Client: The target is an F-box domain-containing protein from Brassicaceae: MDRISQLPDELILRILSFLPSMKHVMATTLLSKRWQFLGMMVPKLVYDYAYHYTRYRGSKRYSYFSDFVDKSLLTHEAPAIETMHFKLGQVYSSGDIRVWIREAGKRQVRELIIEFHLAYSRVTLPRSLYTYCRMLTTLKLSNAVLVDDDETSPVSFPSLKRLSLCIHGVPEFVVFQKAFTRLSCS

The starting design is a 65-residue minibinder: MEEEEEEEEFEEQKKKIKRKVSELLKEYLPDWSEEELQEIFKEIMKILMKIIRKFYRERLEEEKE

A model of the two together, with the target as the first chain:
Amino acid sequence: MDRISQLPDELILRILSFLPSMKHVMATTLLSKRWQFLGMMVPKLVYDYAYHYTRYRGSKRYSYFSDFVDKSLLTHEAPAIETMHFKLGQVYSSGDIRVWIREAGKRQVRELIIEFHLAYSRVTLPRSLYTYCRMLTTLKLSNAVLVDDDETSPVSFPSLKRLSLCIHGVPEFVVFQKAFTRLSCS
Amino acid sequence: MEEEEEEEEFEEQKKKIKRKVSELLKEYLPDWSEEELQEIFKEIMKILMKIIRKFYRERLEEEKE
């Protein structure tokens, strides 16, 4: 029909992954049934709190964002999810973080990116990250830290090839050993 | 915060997306002519920019309280 209808689905999926967030991807579902289907199949899921503007603020604004993420994950039908990327703000739920980490593990996500846009604090991620997300090859954290392994457990990211940790704009490396698995910065 | 900062963010996103789409089209459609590639590039960018600009406009609307 038009020239876009001549493009293979794989190409459109890659183009959709260039959009800044899943909110933008979901807006394309209104273009046609083809775009609706492809939006549920994108291999890169980016959830960015900054694009969820409401007249509400604080925890109520966050609950609308959290509901969006949960519904998006529930309806996503991609056979493989390559990337989950969470861009979070000052208001967040540790319960939601645990649930989303479990979902990343269930979907065997290879790249997990978690950013907290905080002025001077940091978030300790749950120990379940080690147990659920065993297929990770890339982990990128901003203003988030890993818990130490206990003395009876070895380093738990068996496939990890890339680790990027950043605290308030300062890149650091974290050793996945019991005593030294954390980042600190000013 | 300021309307000027949001327009600058939009233009930076536009530049990045233009580059990525151009590279992707050449990779996936090597048998298409330069004219065909330019036409489809414009169609794709129109769709993407319309959506991205929509959410920048929504940000501005919320600030008008």

Where do they meet?

Consultant: The binder's two helices cover a largely helical patch. There the target presents nonpolar I4, L7, L11, I15, F18, L19 and L31, along with R3, K23, H24 and Y51. All structures and binding effects here are computed, not measured.

Client: Could V to W at position 21, with E to W at position 39, boost binding?

Consultant: No, predicted binding falls sharply. In the first helix, W21 reaches target I15 as well as F18, but binder K20 and L24 lose F18. In the second, W39 still touches target R3 but cannot form glutamate's salt bridge. Crowding, lost charge pairing or both may be responsible.

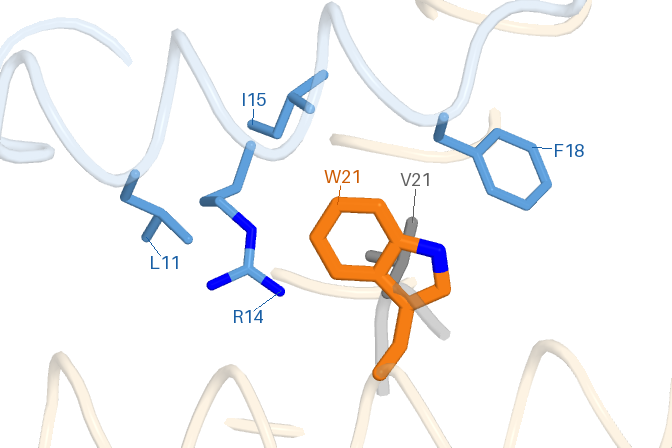
V to W at position 21 near target I15 and F18, with the old side chain gray, the new orange and target residues blue. Only one of the repeated predictions is pictured each time, with dashes for its possible hydrogen bonds; only those that persist from model to model count as bonds in the text.

Client: Q to N at position 13: keep or toss?

Consultant: Either; predicted binding is unaffected, so the parent stays. Binder Q13 only grazes target P20 and Y51, and the shorter asparagine makes no lasting contact.

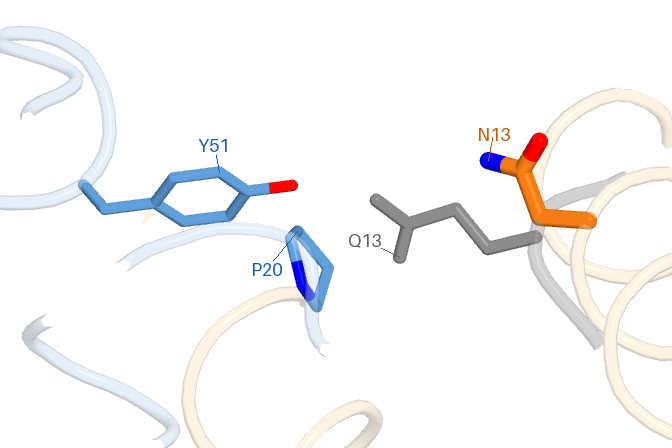
Q to N at position 13, with target P20 and Y51.

Client: Would a mutant with L to K at position 24 and F to R at position 55 be preferred over the parent?

Consultant: No, the parent is predicted to bind better. Binder L24 touches target L11, R14, I15 and F18; lysine retains only F18. Binder F55 lies against target K23, H24, A27 and Y51; arginine retains only Y51. Both put positive charge near basic target residues, and either could be at fault.

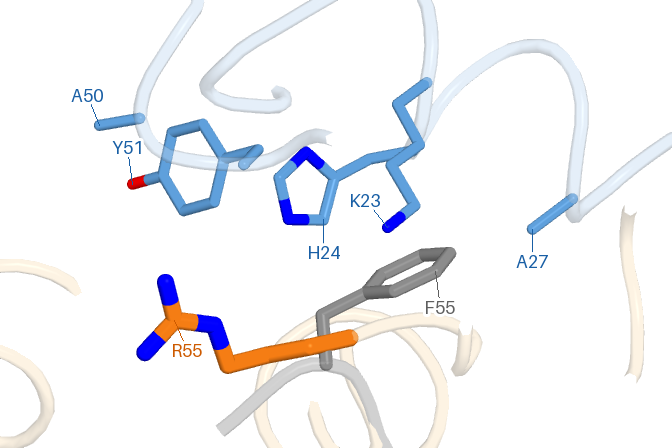
F to R at position 55, with target K23, H24, A27 and Y51.

Client: If you tried K to D at position 20, what would you anticipate?

Consultant: Essentially no change in predicted binding. Both side chains touch target F18, so charge seems unimportant here.

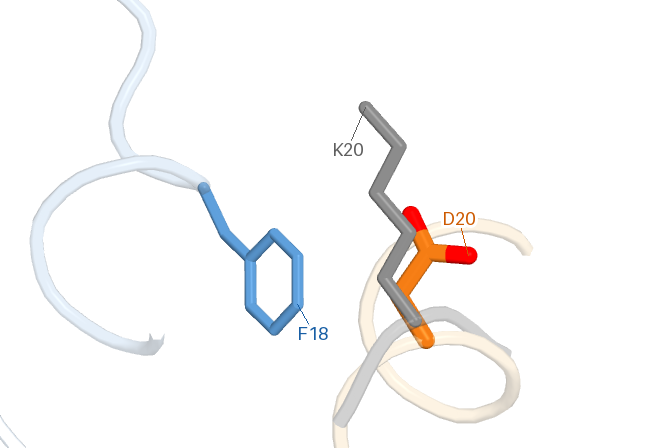
K to D at position 20, with target F18.

Client: Could K to L at position 20, plus L to Y at position 24, strengthen binding?

Consultant: No, binding likely weakens. Binder L20 maintains the contact with target F18, while Y24 keeps target L11, R14 and F18 but loses I15. The ring may be too bulky, though this mutant doesn't separate the changes.

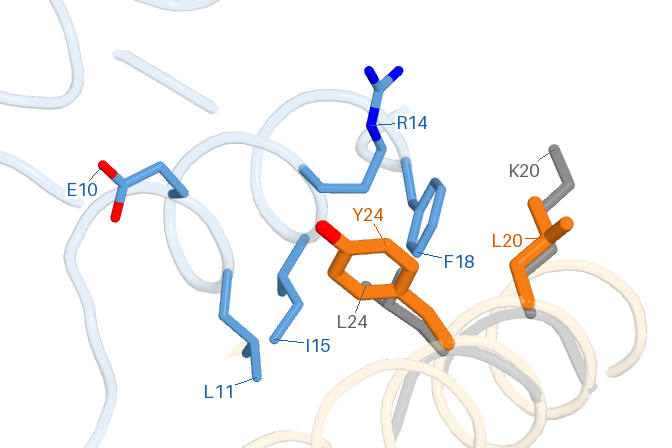
L to Y at position 24 and K to L at position 20, with target L11, R14, I15 and F18.

Client: V to T at position 21 and I to A at position 40: keep or toss?

Consultant: Keep; predicted binding improves, making this the parent. Binder T21 now just brushes target F18. Binder I40 rested against target R3, I4 and L7, whereas alanine only skims R3. Meanwhile, binder E43 gains hydrogen bonds to the backbone of target R3 and I4. Less bulk may let the second helix settle closer, but neither change can be credited alone.

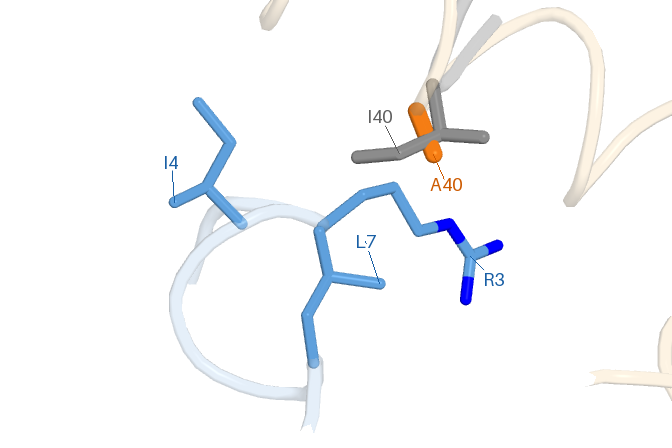
I to A at position 40, with target R3, I4 and L7.

Client: Would Q to F at position 13, with E to M at position 62, beat this parent?

Consultant: No, the predictions favor the parent. Binder F13 touches target P20 as glutamine does, and M62 adds target R61 to the contact with Y53. However, binder R59 loses its hydrogen bond to Y53, which may contribute.

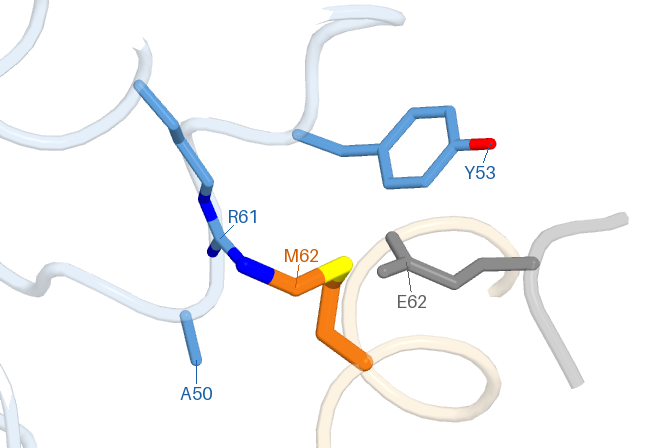
E to M at position 62, with target Y53 and R61 and the old binder overlaid on the new pose.

Client: What would you expect from F to Y at position 55?

Consultant: About the same predicted binding. Tyrosine preserves the contacts with target K23, H24, A27 and Y51, suggesting that the ring matters and the hydroxyl adds little. F55 stays.

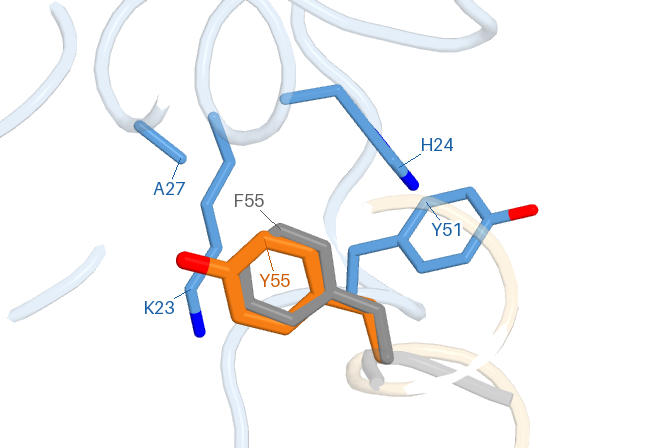
F to Y at position 55, with target K23, H24, A27 and Y51.

Client: Could I to S at position 17 and K to V at position 20 raise affinity?

Consultant: No, they likely lower it. Both binder positions still touch target F18, though serine offers less nonpolar surface, and both new residues suit helices less well. Contacts also shift elsewhere, with binder L24 losing target F18 and F55 losing Y51. No single cause stands out.

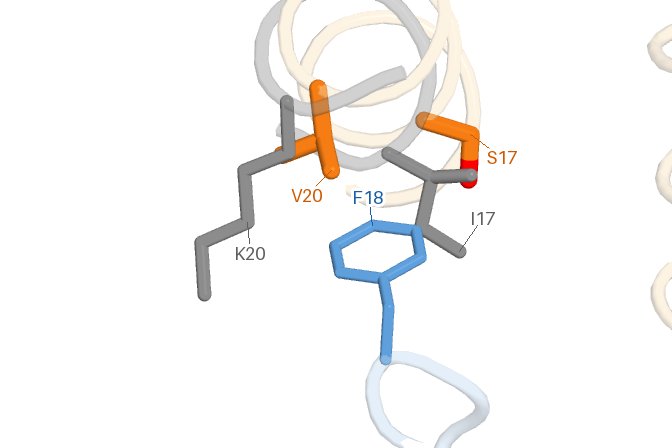
K to V at position 20 and I to S at position 17, with target F18.

Client: L to A at position 24: keep or toss?

Consultant: Keep; modelled binding improves, and this mutant becomes the parent. Alanine gives up target L11 and R14, retaining F18. Yet binder T21 now reaches target I15, and Q13 hydrogen-bonds to target Y51. A small side chain may let the first helix seat better, consistent with the poorer mutants carrying lysine or tyrosine here.

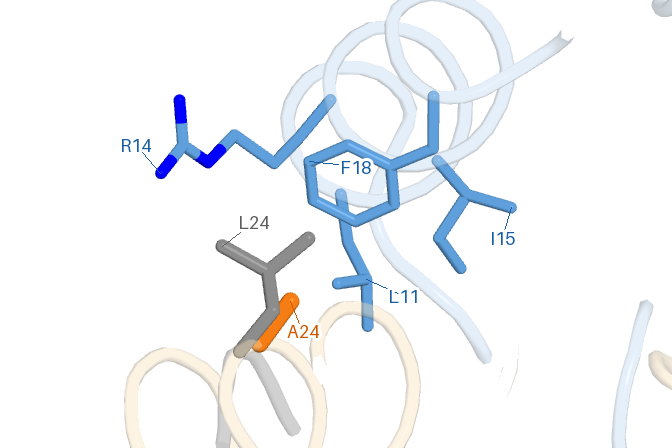
L to A at position 24, with target L11, R14, I15 and F18.

Client: Would E to D at position 34 be preferred over the parent?

Consultant: No, neither is predicted to bind better. This second-helix position makes no stable contact with the target, whichever acid occupies it.

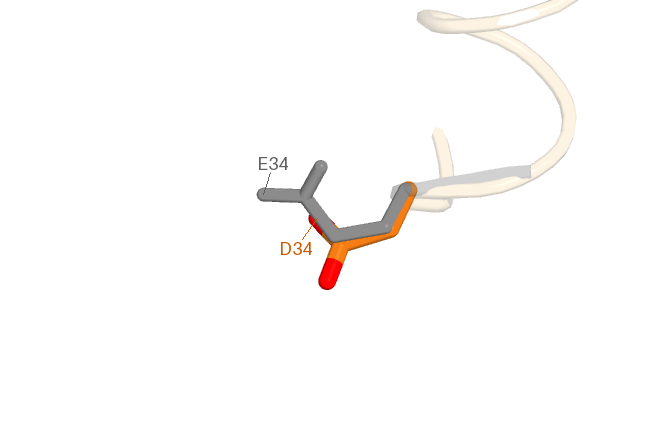
E to D at position 34, with no target residue close enough to draw.

Client: If you tried L to Y at position 48, what would follow?

Consultant: A predicted decline. Tyrosine keeps leucine's contact with target L19, and adds target I15, including a hydrogen bond to its backbone. Those gains don't explain the result; perhaps a large polar ring fits this greasy spot poorly.

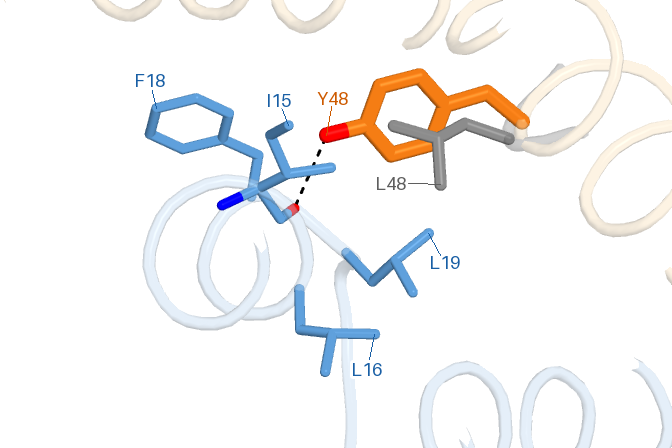
L to Y at position 48, with target I15 and L19.

Client: Could K to R at position 20 boost binding?

Consultant: No, it likely stays level. Arginine touches target F18 just as lysine does. Binder Q13 loses its hydrogen bond to target Y51 at no evident cost, so that bond seems dispensable.

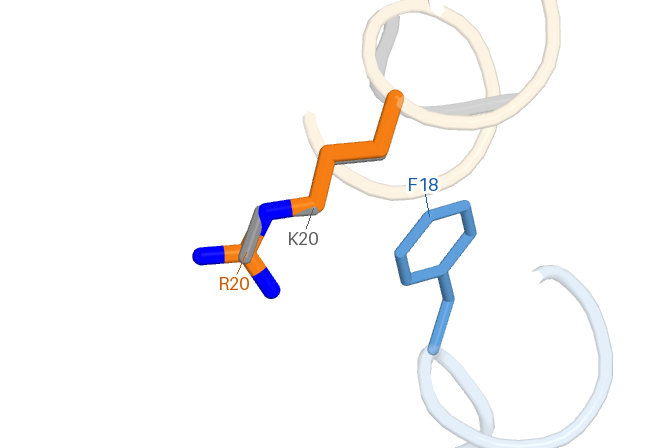
K to R at position 20, with target F18.

Client: A to E at position 40: keep or toss?

Consultant: Toss; predicted binding is much worse. Alanine lightly touches target R3 and L7. Glutamate presses against R3 without forming a salt bridge, while binder E39 loses R3 and W32 loses target Q6. A longer, charged side chain probably disrupts this close fit.

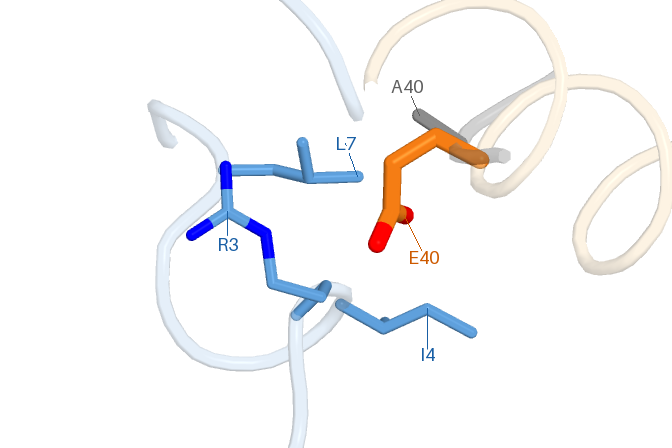
A to E at position 40, with target R3, I4 and L7.

Client: Would I to A at position 51 be preferred over the parent?

Consultant: No, the parent should bind better, by prediction. Binder I51 nestles against target H24, A27 and T28, which alanine scarcely reaches. Here the bulk apparently fills useful space.

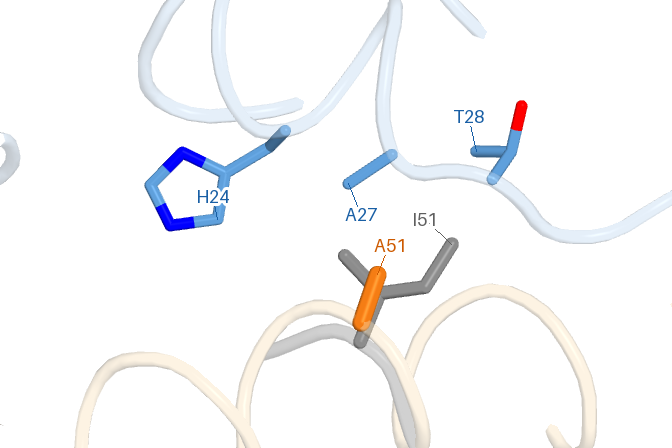
I to A at position 51, with target H24, A27 and T28.

Client: What would you anticipate from K to R at position 20 with I to M at position 52?

Consultant: Essentially unchanged predicted binding, so the parent stands. Binder R20 again touches target F18, while position 52 trades target L19 for P20, seemingly an even nonpolar exchange.

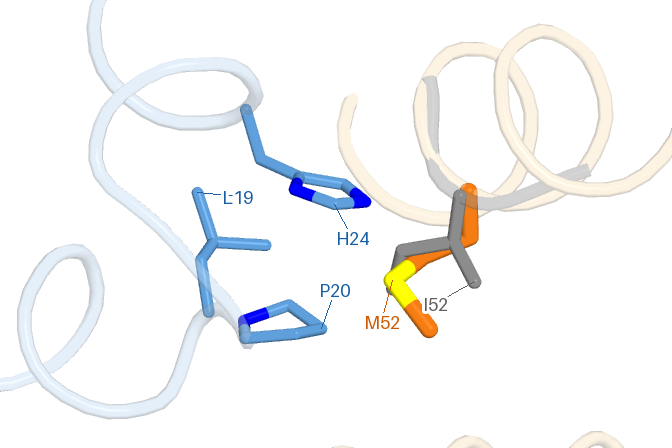
I to M at position 52, with target L19 and P20.

Client: Which design is best overall?

Consultant: The one carrying V to T at position 21, L to A at position 24 and I to A at position 40. It is predicted to bind better than the start, with a confidently modelled interface: MEEEEEEEEFEEQKKKIKRKTSEALKEYLPDWSEEELQEAFKEIMKILMKIIRKFYRERLEEEKE

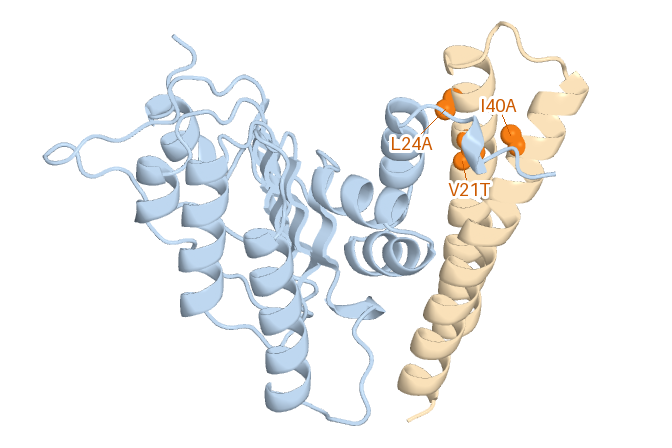
The final complex, with the target pale blue, the binder pale orange and side chains that differ from the start as orange spheres.

Client: What does this target want from a binder?

Consultant: The predictions favor nonpolar coverage with room for close approach. On the second helix, that means leucine at 48 against target L19, isoleucine at 51 against H24, A27 and T28, and an aromatic ring at 55 beside K23 and Y51. On the first, binder I17 lies against target F18 and P20.

They favor alanine at binder positions 24 and 40, with threonine at 21 as part of a paired change. Around target R3, the model has salt bridges from binder E36 and E39 and backbone hydrogen bonds from E43. Binder Y28, W32 and I44 cover target L11, L7 and I4, though their importance is untested. Position 20 accepts either charge, and 34 either acid.

The predictions argue most clearly against glutamate at 40, tyrosine at 48 and alanine at 51. Paired changes also caution against large side chains at 21 and 24, and against losing the acid at 39 or the ring at 55. Extra contacts alone do not guarantee better predicted binding.